# Nanobody mutations at the interface with ThiS

The target is the thiamine biosynthesis protein ThiS from Cellulophaga: MISIVVNEKRMGIEENSNVIHLLNHLKATQDGIAVAINSMVISKDFWKYEILFENDVVLIIKATQGG

The starting nanobody, numbered sequentially along its chain, is: QVQLVESGGGLVQAGGSLRLSCAASGRTFSDYHMGWFRQAQGKEREFVATILATSGTPYYTNSVKGRFTISRDDATNTVYLQMNSLKPEDTAIYYCAAWDSDIIPTDDDDDDGYYWGQGTQVTVSS

Predicted structure:
């Protein structure tokens, strides 16, 4: 289990988790959001490849206006 | 009443610069993340830059990194976007937004907790 920061709140997640695993863990929508890790935005096509590490800083924000 | 008002958009030649401003009224957003999003014709709105409420840490989408600089002035409740080395692909309506730092967007959220401006047009000619 590793410790990361998501939207300025520390949380634990299993080792070798990728961005998709994180989003599922948080029950976050996967549509119309942006994800950044350590000041780098990760495009949706690469979320499944982006592995999280100890002390990664993750920002999850809405990118599109709903409705 | 809460309002976010963008200004500073316009027409500029490629390689030029613009500075966008977003003034918030109706409440203090010092505890909120603030940022800029853009929507080009025929595309979904995309994230451009944000500056975090607590740390003041800036985040940028990859295509603008090194060219755009976000800053905020909590005393005036204003966020700025300095856009340098503009390219035609930066052409879009730019929207200011503010949101609570704890919000994780979910499909079930009736109130996403985001405040949005009306947008300002930026057009970069080649």
């Amino acid at each position: 289990m590793i410790s990361i920061v998501v939207n300025e709140k520390r949380m634990g997640i299993e080792e070798n988790s990728n961005v998709i695993h994180l989003l599922n863990h948080l029950k976050a929508t996967q549509d119309g959001i942006a994800v950044a890790i350590n000041s780098m935005v990760i495009s949706k096509d690469f979320w499944k490849y982006e592995i999280l590490f100890e002390n990664d800083v993750v920002l999850i924000i809405k990118a599109t206006q709903g409705g | 009443q809460v309002q976010l008002v963008e200004s500073g958009g316009g027409l500029v030649q490629a390689g030029g610069s613009l500075r966008l401003s977003c003034a918030a009224s109706g409440r203090t957003f010092s505890d909120y993340h603030m940022g800029w999003f853009r929507q080009a014709q025929g595309k979904e709105r995309e994230f451009v830059a944000t500056i975090l409420a607590t740390s003041g840490t800036p985040y940028y989408t990859n295509s603008v990194k090194g060219r755009f600089t976000i800053s905020r002035d909590d005393a005036t409740n204003t966020v700025y976007l300095q856009m340098n080395s503009l390219k035609p692909e930066d052409t879009a309506i730019y929207y200011c937004a503010a949101w609570d730092s704890d919000i994780i967007p979910t499909d079930d959220d009736d109130d996403d907790g985001y405040y949005w401006g009306q947008g300002t047009q930026v057009t970069v000619s080649s």

All structures and binding outcomes here are computed predictions, not measurements.

1. What happens when the binder's CDR3 takes Ser101 to Asp and Pro105 to Glu? Ser101 grazes target Asn7 and Glu8, while Pro105 packs against Ile33 and Lys62 and shares a backbone hydrogen bond with Thr29. Predicted binding is reduced relative to the start, and no reliable pose emerges. Asp101 might repel Glu8, or Glu105 might suit nonpolar Ile33 poorly, but the effects cannot be separated.

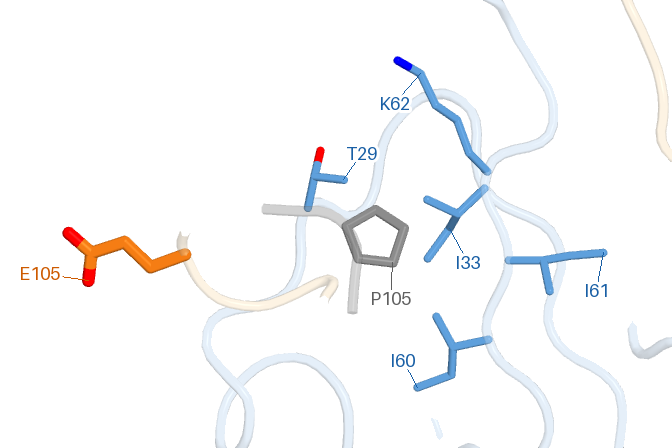
Pro105 to Glu, overlaid on the earlier pose near Thr29, Ile33 and Lys62, with the old side chain gray, the new one orange and target residues blue. Throughout, dashed lines are the polar contacts of just the one model drawn; a bond that most other predictions lack is treated as absent in the text.

2. How does the binder fare with Leu52 to Ala, Pro58 to Leu and Pro105 to Arg? In CDR2, Leu52 rests on target Glu8 and Leu59, and Pro58 brushes Ser39; Pro105 lies against Ile33 and Lys62. The variant underperforms the start in silico. Its pose is uncertain, so lost packing at 52 and a positive charge near Lys62 are only possible explanations.

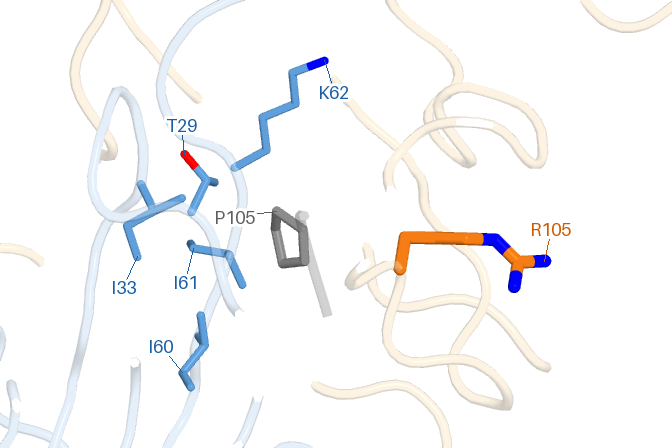
Pro105 to Arg, overlaid on the earlier pose near target Thr29, Ile33 and Lys62.

3. What does Thr50 to Lys do in CDR2? The threonine makes only glancing contact with target Leu59. The mutation is predicted to be deleterious, and the starting design stays. The binder no longer finds a dependable pose, perhaps because a long, charged side chain fits badly beside this hydrophobic strand.

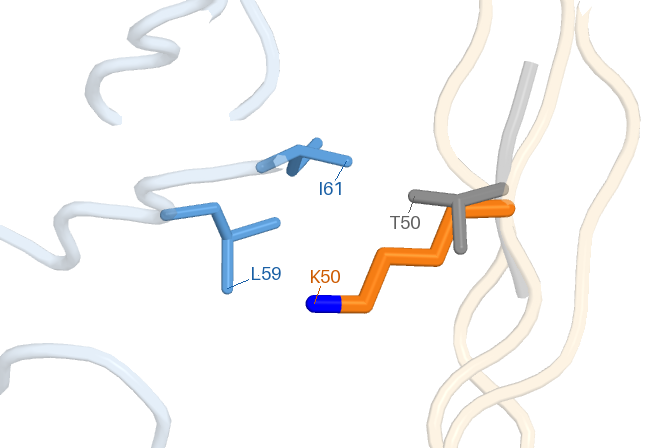
Thr50 to Lys, with target Leu59 and Ile61.

4. What comes of combining His33 to Asn, Ser101 to Gly and Pro105 to Leu? His33, in CDR1, skims target Glu8 and Leu59, Ser101 skims Asn7 and Glu8, and Pro105 contacts Thr29, Ile33 and Lys62. Predicted binding is improved, making this the best design so far. The Gly101 backbone hydrogen-bonds to Asn7, Asn33 hardly reaches Glu8, and Leu105 keeps Thr29 and Lys62 but loses Ile33. Binder Glu44 and Phe47 gain hydrogen bonds to Thr64 and Ala63. Smaller residues may let the loops settle differently, though no single mutation can be credited.

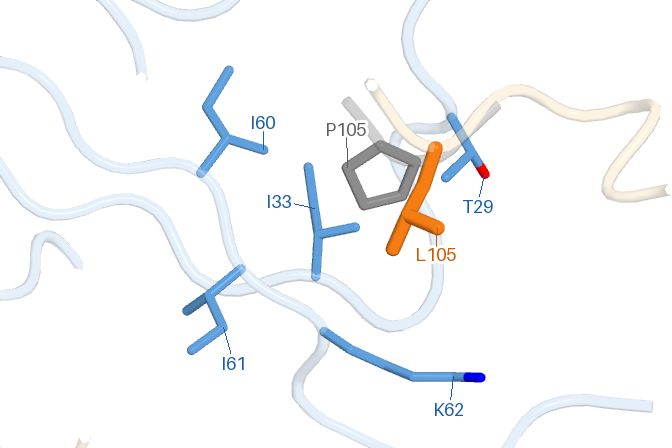
Pro105 to Leu, with target Thr29, Ile33 and Lys62.

5. What is the effect of Ser55 to Gln? This CDR2 serine hydrogen-bonds to target Glu8 through both backbone and side chain. The mutation is predicted to weaken binding and is dropped. Gln55 has no lasting target contact, although binder Thr54 picks up a bond to Glu8. Glutamine is probably too long to reproduce serine's close fit.

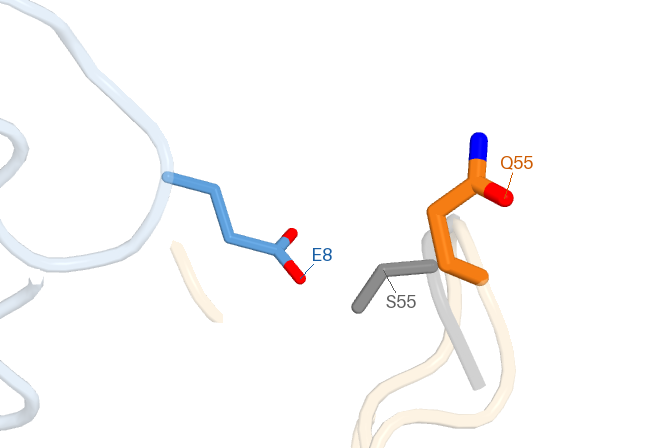
Ser55 to Gln, with target Glu8.

6. How does Leu52 to Tyr affect the interface? The binder's leucine packs on target Glu8 and Leu59. The change is predicted to be harmful, so leucine stays. Tyr52 keeps those contacts and adds Asn7, but binder Thr50 loses Ile61, Trp99 loses Leu59, and Ser55 loses its backbone bond to Glu8. The larger ring likely displaces its neighbors.

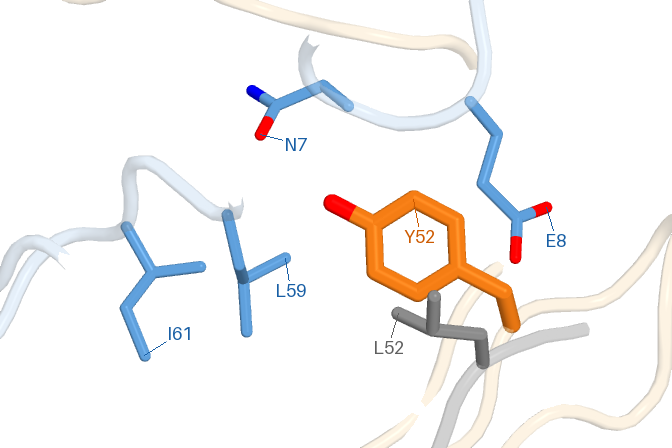
Leu52 to Tyr, with target Asn7, Glu8 and Leu59.

7. What follows from Tyr59 to Val in CDR2? The tyrosine lies across target Ala36, Ser39 and Leu59. This mutation is predicted to strengthen binding and joins the best design so far. Val59 retains Ser39 and Leu59, while binder Phe47 regains packing on Val41 and Thr54 engages Glu8. The hydrogen bonds to Thr64 and Ala63 from variant 4 disappear. A compact side chain may let the surrounding surface seat better.

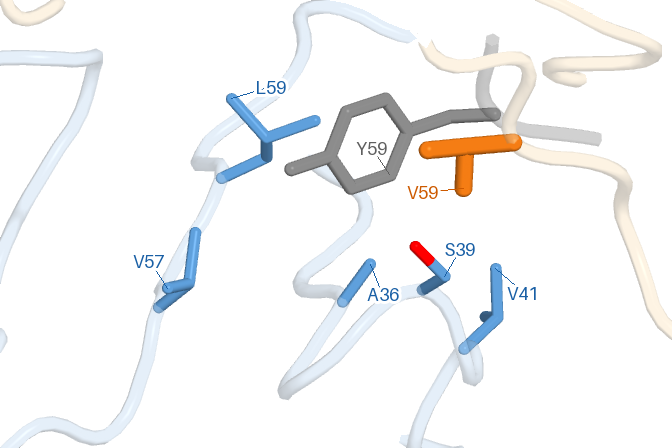
Tyr59 to Val, with target Ala36, Ser39 and Leu59.

8. What about pairing Leu52 to Thr with Leu105 to Tyr? Binder Leu52 touches target Leu59, and Leu105 touches Lys62 while its backbone bonds to Thr29. Predicted binding is reduced, and neither mutation is kept. All those contacts survive, and Tyr105 adds packing and a hydrogen bond to the Ile60 backbone, so the contacts do not explain the loss.

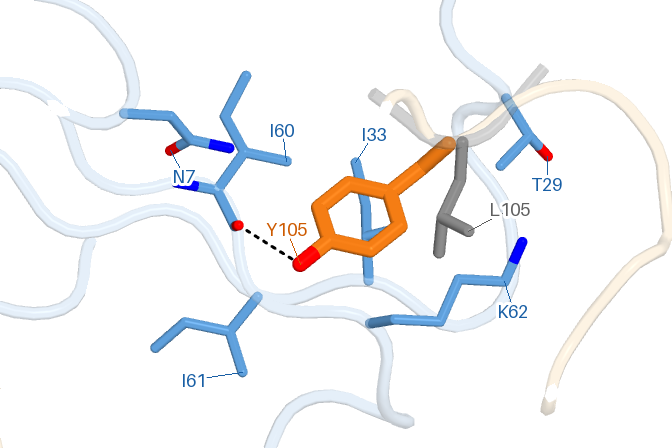
Leu105 to Tyr, with target Thr29, Ile60 and Lys62.

9. What does Tyr114 to Trp do in CDR3? The tyrosine packs against target Lys62 and hydrogen-bonds to its backbone. The mutation is predicted to be severely deleterious and is discarded. No trustworthy pose remains. Tryptophan is bulkier and lacks the hydroxyl, so it probably cannot reproduce this anchor.

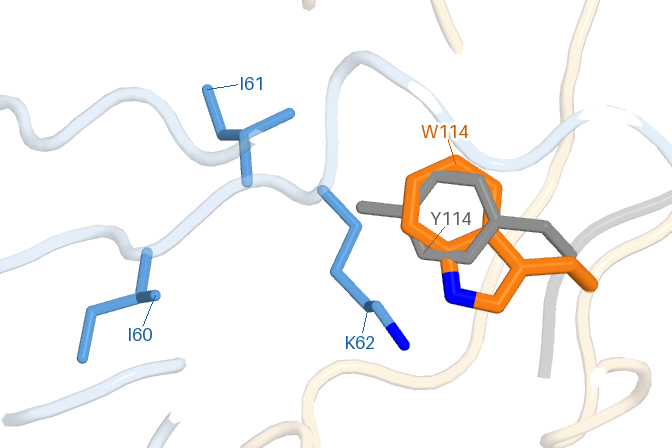
Tyr114 to Trp, with target Ile60, Ile61 and Lys62.

10. How does the binder respond to Gly101 to Leu? The glycine backbone hydrogen-bonds to target Asn7. This variant underperforms the best design so far in silico. Leu101 packs on Glu8 but gives up the Asn7 bond, suggesting that a side chain here interferes with the loop's approach.

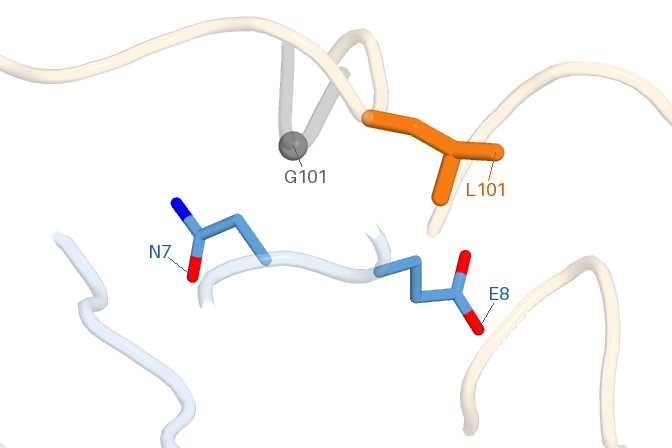
Gly101 to Leu, with target Asn7 and Glu8.

11. What happens with Thr54 to Asp in CDR2? Thr54 packs on target Glu8 and hydrogen-bonds to it. The swap is predicted to weaken binding, so threonine remains. Asp54 still touches Glu8, but a negative charge replaces the hydrogen bond, making repulsion the likely cause. Binder Asn62 also loses its bond to the Val41 backbone.

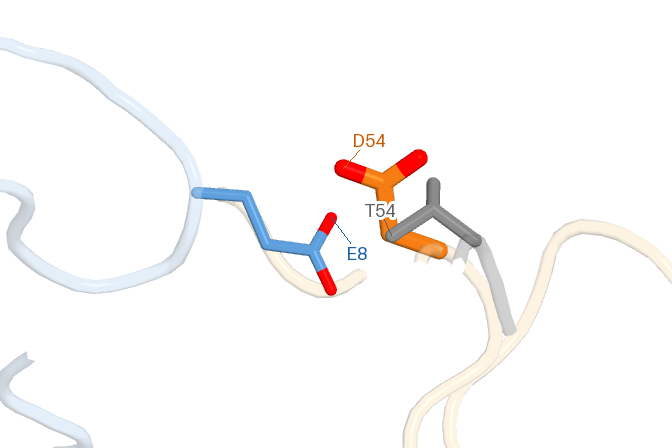
Thr54 to Asp, with target Glu8.

12. What results from Asp102 to Asn together with Leu105 to Val? In CDR3, Asp102 forms a salt bridge with target Lys9, and Leu105 contacts Thr29 and Lys62. Predicted binding is essentially unchanged, and the pair is not carried forward. Asn102 only grazes Asn7, while Val105 keeps the backbone bond and packs on Thr29 instead of Lys62. The salt bridge may contribute little, unless valine offsets its loss.

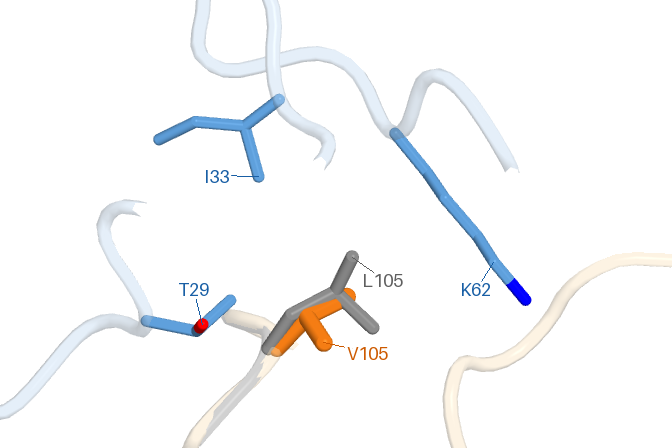
Leu105 to Val, with target Thr29 and Lys62.

13. How does Asn33 to Arg play out in CDR1? The asparagine scarcely touches target Glu8. The mutation is predicted to be harmful and is left out. Arg33 makes a salt bridge with Glu8, but framework Phe37 loses its packing on Ile61. Accommodating arginine may cost more than the charge pair returns.

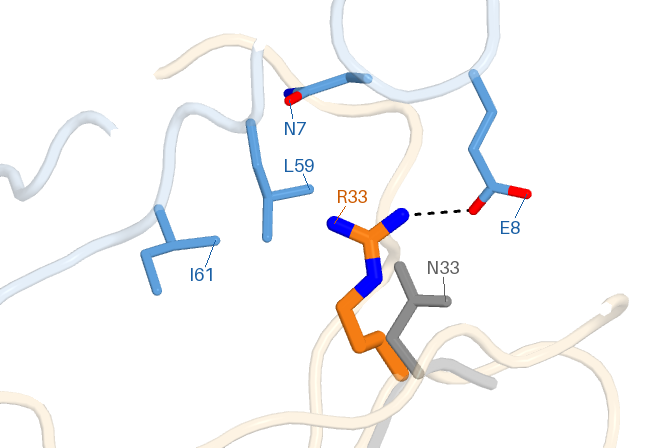
Asn33 to Arg, with target Glu8, Leu59 and Ile61.

14. What do Asp102 to Tyr and Leu105 to Pro do together? Binder Asp102 pairs with target Lys9, while Leu105 packs on Lys62 and bonds to the Thr29 backbone. The variant outperforms the best design so far in silico and replaces it. Tyr102 lies against Glu8 and Lys9, and the restored proline keeps the Thr29 bond while packing on Ile33, Ile60 and Lys62. Binder Ile104 reaches Leu26, and Ile103 takes over the Asn7 bond from Gly101. Broader packing plausibly outweighs the lost salt bridge, though both mutations may contribute.

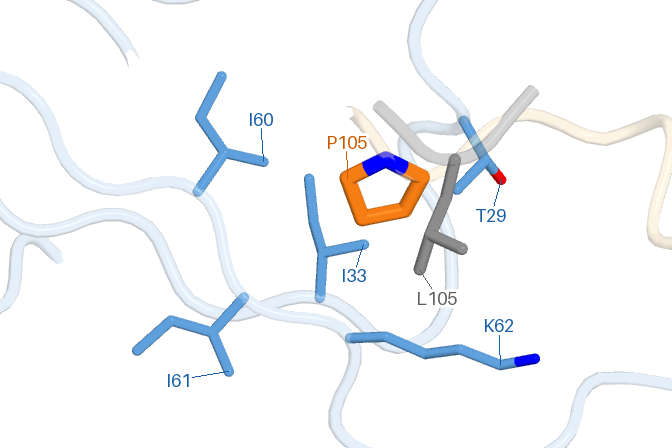
Leu105 to Pro, with target Thr29, Ile33, Ile60 and Lys62.

15. What is the result of Gly101 to Asn? The binder's glycine now only brushes target Asn7 and Glu8. Predicted binding is reduced, and glycine is retained. Asn101 packs on Glu8 and hydrogen-bonds to it, so the contacts offer no explanation. As with leucine, the loop may miss glycine's small size or backbone freedom.

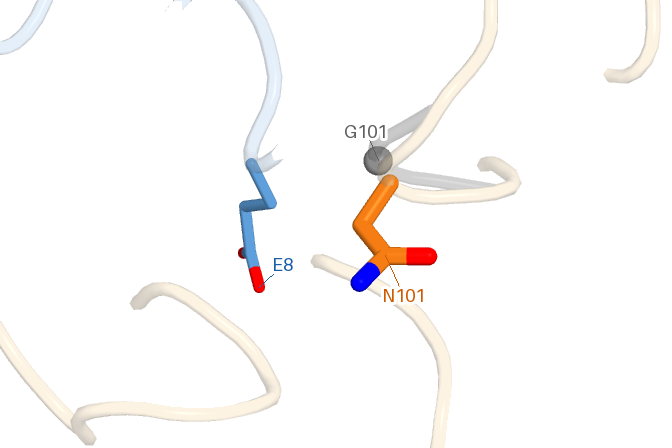
Gly101 to Asn, with target Glu8.

16. How does Pro105 to Ala fare? The binder's proline sits against target Ile33, Ile60 and Lys62, with its backbone bonded to Thr29. The mutation is predicted to be deleterious and is not kept. Ala105 preserves the bond and the Lys62 contact but loses both isoleucines. Proline's ring probably supplies useful packing and may stiffen the loop.

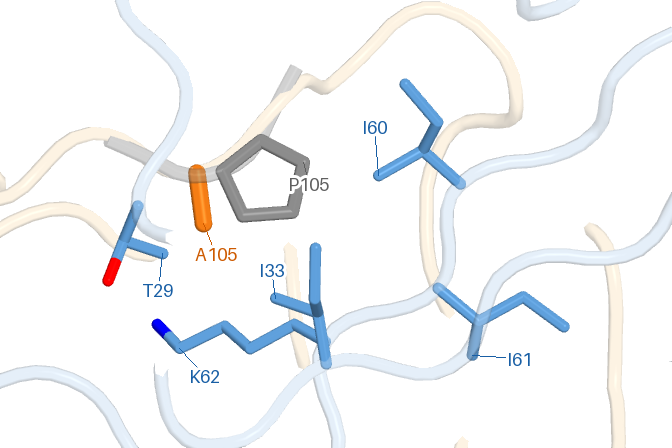
Pro105 to Ala, with target Thr29, Ile33, Ile60 and Lys62.

The best design overall is variant 14, which differs from the start by His33 to Asn, Tyr59 to Val, Ser101 to Gly and Asp102 to Tyr. It has a confidently modeled interface and far better predicted binding: QVQLVESGGGLVQAGGSLRLSCAASGRTFSDYNMGWFRQAQGKEREFVATILATSGTPVYTNSVKGRFTISRDDATNTVYLQMNSLKPEDTAIYYCAAWDGYIIPTDDDDDDGYYWGQGTQVTVSS

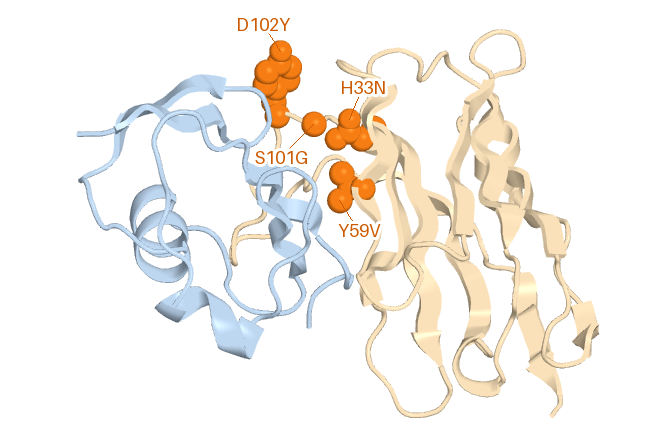
The final complex, with the target pale blue, the binder pale orange and side chains that differ from the start as orange spheres.

The predictions favor nonpolar coverage of the target strand from Leu59 to Lys62. Binder Phe37, Phe47 and Trp99 pack on Ile61, and Leu52 on Leu59, while a compact valine at 59 does better than tyrosine beside target Ser39. Binder Tyr114 appears especially important, holding Lys62 by packing and a hydrogen bond to its backbone, and Asp112 adds a salt bridge to the same lysine.

Elsewhere in CDR3, the predictions favor glycine at 101 and the pairing of Tyr102, against target Glu8 and Lys9, with Pro105, against Ile33 and Ile60. Ile104 covers target Leu26 and Ala28, and hydrogen bonds from Ile103 to Asn7 and from Pro105 and Asp107 to Thr29 secure the loop. Near target Glu8, small uncharged hydroxyl residues are favored at binder positions 54 and 55.

The predictions disfavor an acid at binder position 54, long charged residues at 33 or 50, and added bulk at 52, 55, 101 or 114. A new hydrogen bond or salt bridge to target Glu8 is not in itself enough to improve predicted binding.